# Side-chain changes in a nanobody directed at a FeoB helical domain

## Starting design

The starting design is a 114-residue nanobody (VHH), modelled against a sequence from the FeoB cytosolic helical domain-containing protein of Methanothrix.

Target: MPFIPAAASCGVLRLKINKVEEVIKECTALNGKYPKRWLAIKMLEGDERVMEQTRADLSSSQLAKILCIIKAGEAAIK

Starting nanobody: QVQLQESGGGLVQAGGSLRLSCAASGSSISRYVAGWYRQAPGKQREFVAISYLSLSADAGSVKGRFTISRDNAKNTVYLQMNSLEPEDTAVYYCNVAPGYVNYWGQGTQVTVSA

Folding the sequences together gives this model.
């Protein structure tokens, strides 16, 4: 088991959380519905229930950005 | 290891439709991010559509004309392409990203004639 990935994953995960949170902050339809950082974390975790509940509040562009952020490195922690 | 094979490309008139398929083998892709990308001559590879679990999204450049979908029982990802325009002419690539490893297919040519 590679030792370095756990430490690098902490920094990489924080960066991804920040990036998803920034997309969420731009979505006015989500204002007041969820803690934004909590929502970012839930989306990165692949929480299908939370993602389905928020799908209608995200534009197609915002959703694409979020899914691309998930793609870029979440599986590196596997 | 995952191996991806695209199919369904070809020549089609403007306004027509095609359905691309990406069959995966080696392991299940049901919980992996899957996507479609395209590359026209002289241009960089461009995002088209992405799917993760029950969610999907497409690029603004395709103007809602393309739909990504999955059939997990067949371990296959699809791209339904409607209202095709000559500007959609490109090689289309399937991508599956389990972790930090990206798997790509060889691509399938789509040519849209006026």
């Amino acid at each position: 088991m590679p030792f370095i990935p756990a430490a690098a994953s902490c920094g990489v995960l924080r960066l991804k959380i920040n990036k998803v949170e920034e997309v969420i902050k731009e979505c006015t339809a989500l204002n007041g519905k969820y803690p934004k950082r909590w929502l970012a974390i839930k989306m990165l975790e692949g929480d299908e229930r939370v993602m389905e509940q928020t799908r209608a509040d995200l534009s197609s562009s915002q959703l694409a950005k979020i899914l691309c952020i998930i793609k870029a490195g979440e599986a590196a922690i596997k | 290891q995952v191996q991806l094979q695209e199919s369904g490309g070809g020549l089609v008139q403007a306004g027509g439709s095609l359905r691309l398929s990406c069959a995966a083998s080696g392991s299940s892709i049901s919980r992996y991010v899957a996507g479609w990308y395209r590359q026209a001559p002289g241009k960089q590879r461009e995002f088209v559509a992405i799917s993760y679990l029950s969610l999907s999204a497409d690029a603004g450049s395709v103007k809602g004309r393309f739909t990504i979908s999955r059939d997990n029982a067949k371990n296959t990802v699809y791209l339904q392409m409607n209202s095709l325009e000559p500007e959609d002419t490109a090689v289309y690539y399937c991508n599956v990203a389990p972790g930090y490893v990206n798997y790509w297919g060889q691509g399938t040519q789509v040519t849209v004639s006026a």

Residues are numbered sequentially along each chain, not by an antibody scheme. Structures and outcomes all come from prediction; binding has not been measured.

The nanobody lies across a largely helical surface. Its CDR2 residues Ile50, Tyr52, Leu55 and Ala57 cover a nonpolar patch that includes target Met51, Leu63, Ala64 and Leu67, with framework Phe47 alongside. Nanobody Val33, Tyr37, Ala97 and Asn102 gather around target Lys71.

Each variant is made from, and compared with, the best design so far, called the incumbent. Changes always refer to the nanobody.

## Val33 to Pro and Ile50 to Phe

Changing Val33 to Pro in CDR1 and Ile50 to Phe in CDR2 is predicted to be severely damaging. In the incumbent, Val33 rests on target Ile70 and Lys71, and Ile50 on target Leu67, Cys68 and Lys71. The variant has no reliable pose. Proline may distort the backbone, or phenylalanine may crowd the helix; the effects cannot be separated.

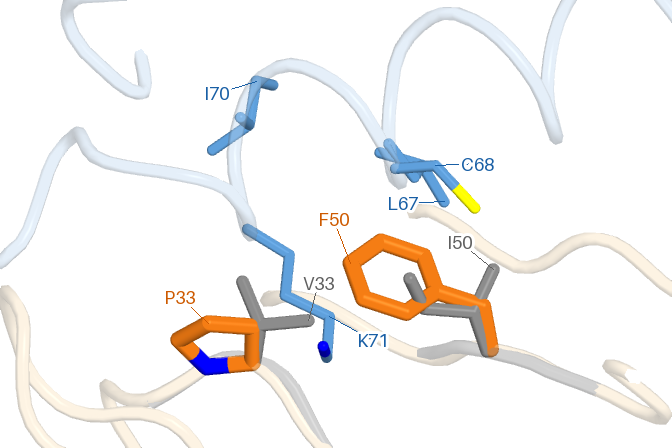
Val33 to Pro and Ile50 to Phe, overlaid on the incumbent's pose near target Leu67, Cys68, Ile70 and Lys71, with old side chains gray, new ones orange and target residues blue. Each close-up shows one of several predicted models, with close polar atoms joined by dashes; some don't hold up in repeat predictions, and the text doesn't count them.

## Arg31 to Leu and Leu55 to Ser

With Arg31 to Leu in CDR1 and Leu55 to Ser in CDR2, predicted binding is greatly reduced. Arg31 only grazes target Glu48, whereas Leu55 lies against target Met51, Arg55, Leu63 and Leu67. No dependable placement emerges. Serine would probably leave that patch uncovered, although losing the positive charge may also matter.

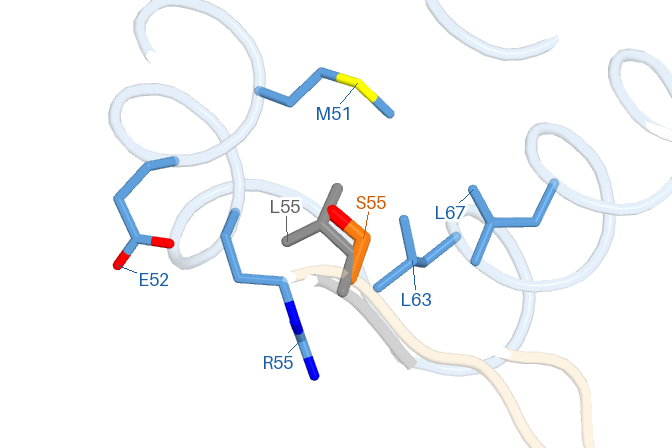
Leu55 to Ser, overlaid on the incumbent's pose near target Met51, Arg55, Leu63 and Leu67.

## Tyr100 to Arg

Tyr100 to Arg, in CDR3, ranks far worse. The tyrosine has no persistent target contact and the variant cannot be placed confidently, so contacts do not explain the loss.

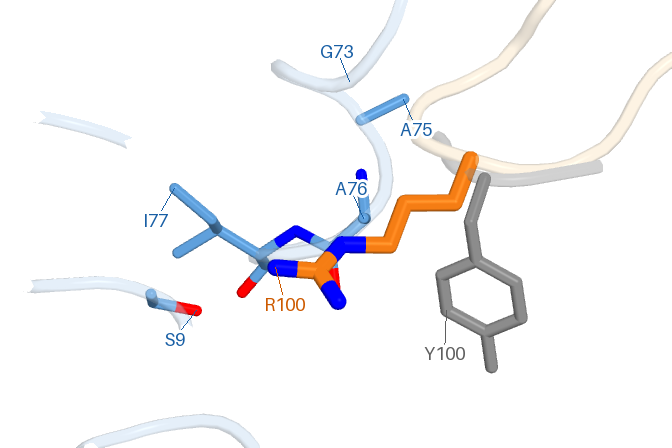
Tyr100 to Arg, overlaid on the incumbent's pose near target Ser9, Gly73, Ala75 and Ile77.

## Tyr100 to Val

Tyr100 to Val is predicted to be tolerated, ranking about level with the incumbent, which stays. Valine touches target Glu74 where tyrosine has no steady partner. This CDR3 position appears to accept a small neutral residue without benefiting from it.

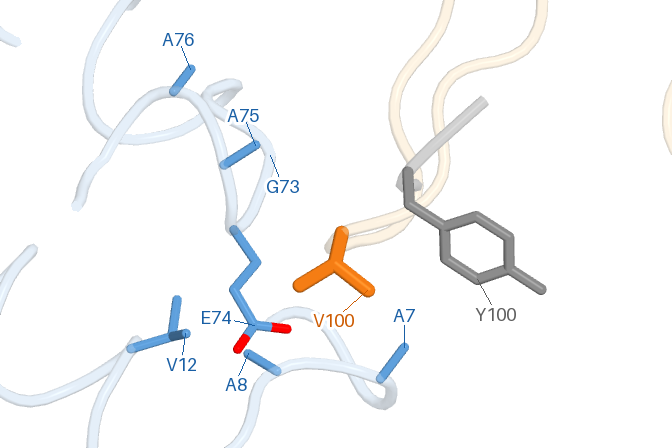
Tyr100 to Val, near target Ala8, Val12, Glu74 and Ala75.

## Ala97 to Leu

Ala97 to Leu, in CDR3, is predicted to impair binding. The alanine methyl sits against target Lys71, and with leucine the pose becomes uncertain, suggesting limited room there.

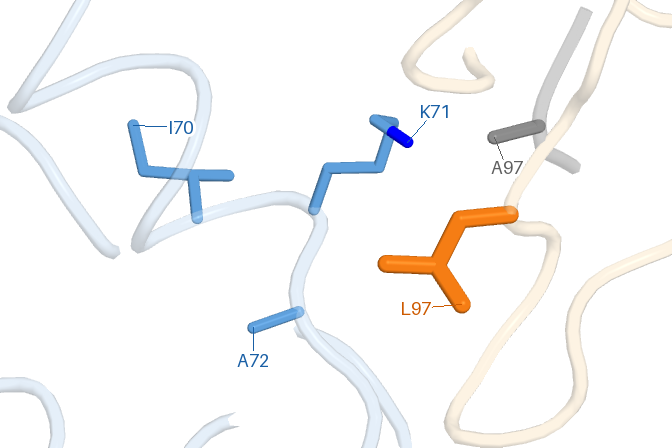
Ala97 to Leu, near target Ile70, Lys71 and Ala72.

## Leu55 to Phe and Asn95 to Trp

Combining Leu55 to Phe in CDR2 with Asn95 to Trp in CDR3 ranks far worse. Leu55 covers the patch around target Met51 and Leu63, while Asn95 just brushes target Lys71. The variant yields no trustworthy pose. Both changes add bulk, and this variant alone cannot show which is responsible.

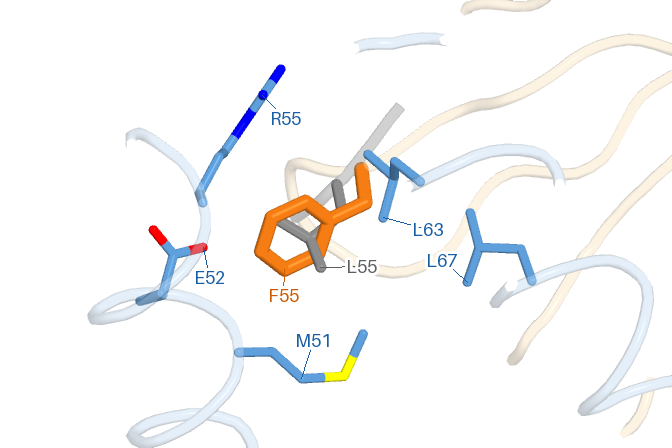
Leu55 to Phe, near target Met51, Glu52, Arg55, Leu63 and Leu67.

## Ala97 to Trp

Ala97 to Trp is predicted to be damaging. Alanine's contact with target Lys71 gives way to an unreliable pose, again consistent with a tight space beside CDR3.

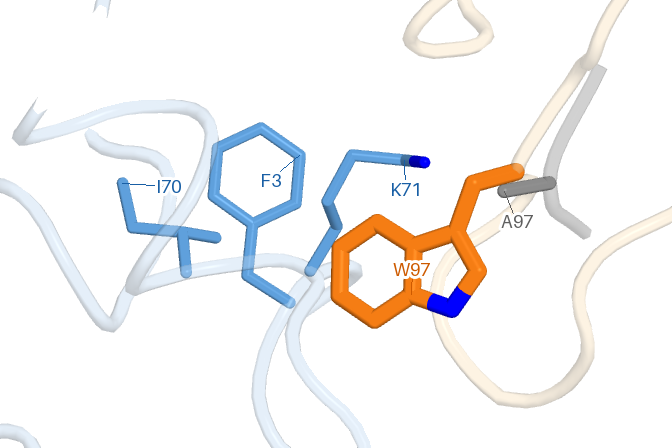
Ala97 to Trp, near target Phe3, Ile70 and Lys71.

## Ser30 to Arg and Ser56 to Trp

Ser30 to Arg in CDR1, together with Ser56 to Trp in CDR2, is predicted to improve binding, and both enter the incumbent. Ser30 has no stable partner, but Arg30 forms a salt bridge with target Glu48. Trp56, like the serine, only skims target Leu63 and Leu67.

Elsewhere, nanobody Leu53 reaches target Met51 and nanobody Asn95 hydrogen-bonds to target Lys71, which loses its packing with nanobody Tyr37 and its hydrogen bond to Asn102. The charge pair is a plausible source of the gain, but neither change is tested alone.

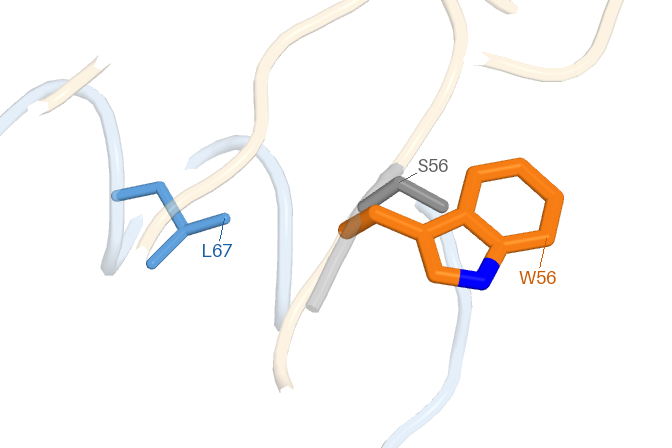
Ser56 to Trp, near target Leu67.

## Val33 to Tyr and Val101 to Pro

Predicted binding falls steeply with Val33 to Tyr in CDR1 and Val101 to Pro in CDR3. Val33 now rests on target Lys71, Val101 has no lasting contact, and the variant's placement is unresolved. An oversized ring or an altered CDR3 backbone could each account for this.

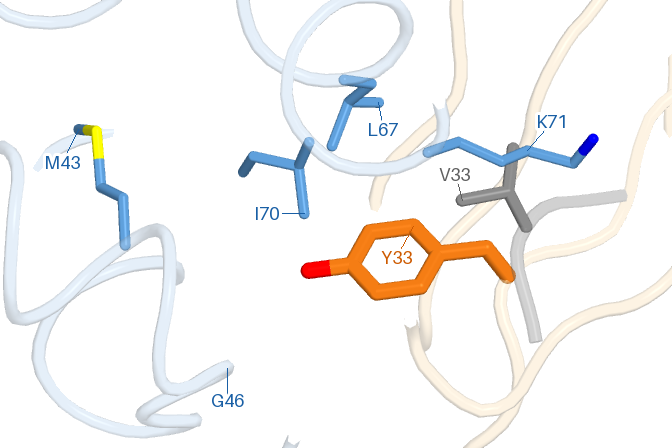
Val33 to Tyr, near target Met43, Gly46, Leu67, Ile70 and Lys71.

## Ala97 to Pro

Ala97 to Pro ranks worse. Proline keeps the contact with target Lys71, while nanobody Val33 gains target Ile70 and nanobody Leu53 loses target Met51. These shifts offer no clear explanation, though the ring may constrain CDR3 unfavorably.

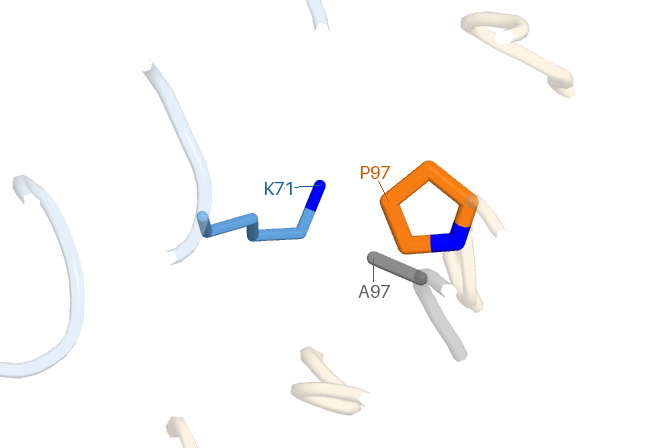
Ala97 to Pro, beside target Lys71.

## Val33 to Ile

Val33 to Ile is predicted to be advantageous and is carried forward. Valine touches only target Lys71, whereas isoleucine also reaches target Ile70. The lysine exchanges a hydrogen bond with nanobody Tyr37 for one with nanobody Asn102. The extra carbon probably fills a small nonpolar gap while preserving valine's branched shape.

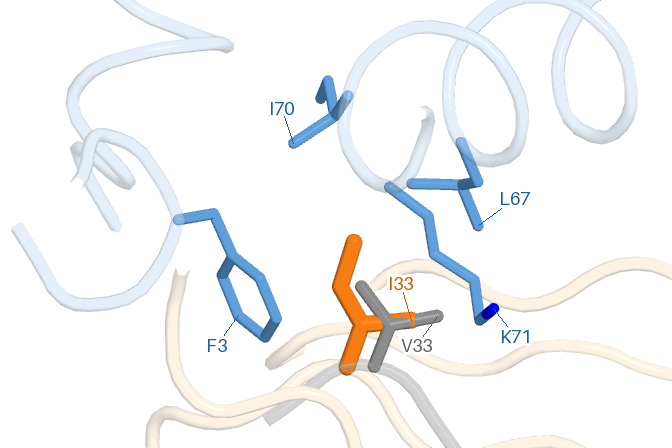
Val33 to Ile, near target Phe3, Leu67, Ile70 and Lys71.

## Arg30 to Lys and Tyr32 to Glu

The CDR1 changes Arg30 to Lys and Tyr32 to Glu are predicted to impair binding severely. The salt bridge to target Glu48 disappears, and position 32 has no steady contact before or after. CDR2 loses contacts with target Met51, Ser60 and Leu67, despite new hydrogen bonds to target Glu52 and Lys71. Lysine may substitute poorly for arginine's longer, forked side chain, or the added acid may be unfavorable near target Glu48.

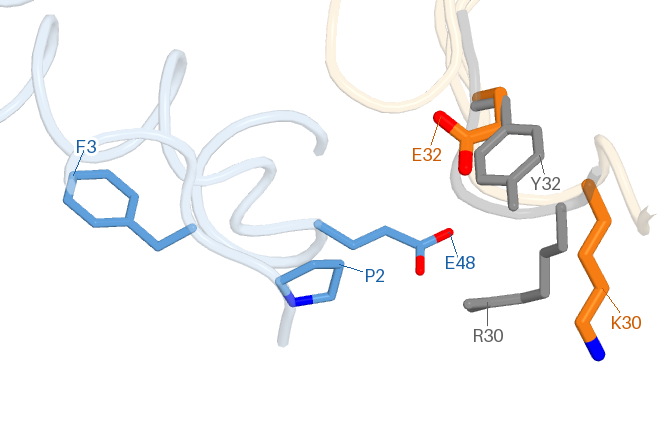
Arg30 to Lys and Tyr32 to Glu, near target Pro2, Phe3 and Glu48.

## Ala97 to Asp

Ala97 to Asp reduces predicted binding. Aspartate keeps the packing on target Lys71, adds a salt bridge to it, and hydrogen-bonds to the backbone of target Ala72, as does nanobody Asn102. The added contacts do not explain the result; burying a carboxylate in a confined space may cost more than they return.

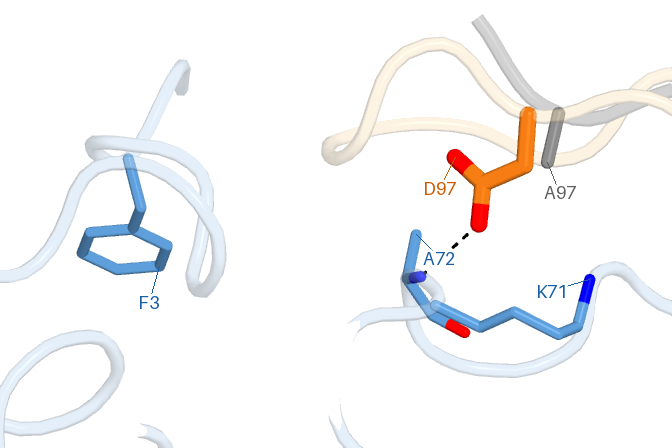
Ala97 to Asp, near target Phe3, Lys71 and Ala72.

## Leu55 to Ile

Leu55 to Ile ranks worse. Isoleucine retains target Met51 and Leu63 but loses target Arg55 and Leu67. Its CDR2 neighbors also give up contacts with target Gly46, Met51 and Ile70, although hydrogen bonds to target Glu52 and Lys71 appear. Branching nearer the backbone seems to limit coverage of the patch.

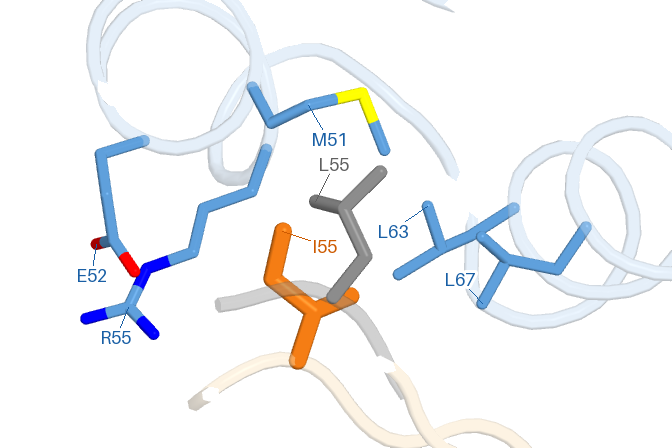
Leu55 to Ile, near target Met51, Arg55, Leu63 and Leu67.

## Leu55 to Phe

With Leu55 to Phe alone, predicted binding is greatly improved, and the variant becomes the incumbent. Phenylalanine keeps all of leucine's partners and extends to target Met43 and Leu58, while nanobody Ser54 hydrogen-bonds to the backbone of target Glu52. The ring appears to fill a hydrophobic pocket that leucine only partly occupies. This points to Asn95 to Trp as the likely liability in the earlier pairing, although the background has since changed.

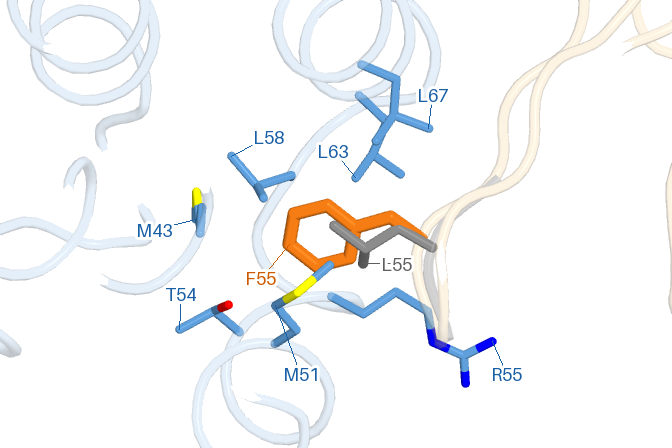
Leu55 to Phe, near target Met43, Met51, Arg55, Leu58, Leu63 and Leu67.

## Ile50 to Val

Ile50 to Val is predicted to be damaging. Isoleucine spans target Leu67 and Lys71, but valine touches only Leu67, and nanobody Asp58 loses its hydrogen bond to target Ser60. The shorter side chain probably leaves a gap beneath CDR2.

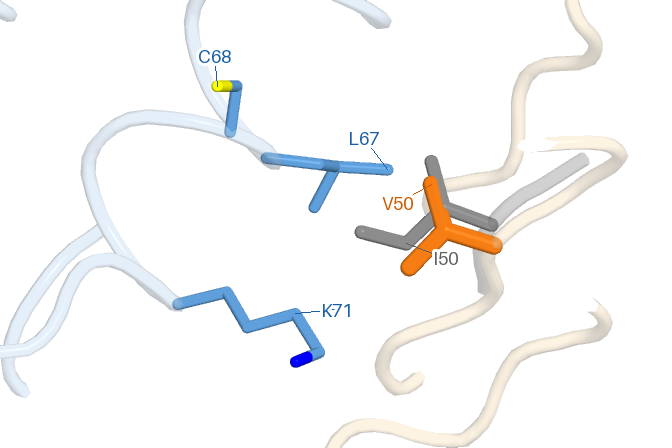
Ile50 to Val, near target Leu67, Cys68 and Lys71.

## Final design

The best design carries Ser30 to Arg, Val33 to Ile, Leu55 to Phe and Ser56 to Trp. It ranks far better than the start and has a confidently predicted interface.

Final nanobody: QVQLQESGGGLVQAGGSLRLSCAASGSSIRRYIAGWYRQAPGKQREFVAISYLSFWADAGSVKGRFTISRDNAKNTVYLQMNSLEPEDTAVYYCNVAPGYVNYWGQGTQVTVSA

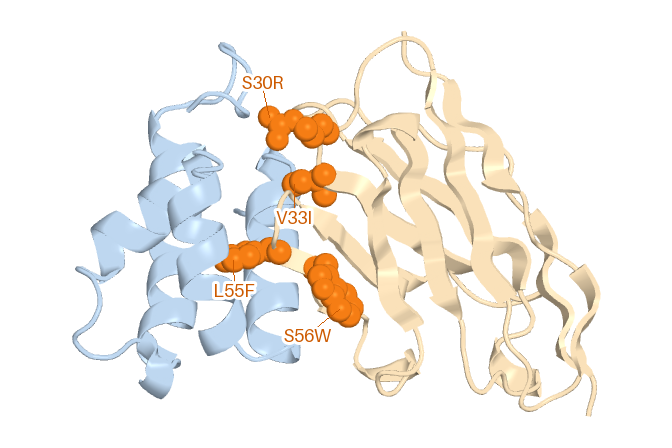
The final complex, with the target pale blue, the nanobody pale orange and side chains that differ from the start as orange spheres.

## What the predictions favor

The predictions favor a hydrophobic CDR2, with phenylalanine at nanobody position 55 filling the pocket of target Met43, Met51, Leu58, Leu63 and Leu67. Nanobody Tyr52, Leu53 and Ala57 extend this surface. Isoleucine is preferred to valine at nanobody positions 33 and 50, against target Leu67, Ile70 and Lys71.

Polar contacts border this core. Nanobody Arg30 and Arg31 pair with target Glu48, and the small amides of nanobody Asn95 and Asn102 hydrogen-bond to target Lys71. Nanobody position 97 favors alanine over every replacement tried.

Changes to avoid are bulk, proline or an acid at nanobody position 97, isoleucine at 55 and arginine at 100. Aromatic rings at 33, 50 and 95 are suspect, but appear only in paired changes. Close nonpolar fit is rewarded in these predictions, whereas an added salt bridge does not guarantee a gain.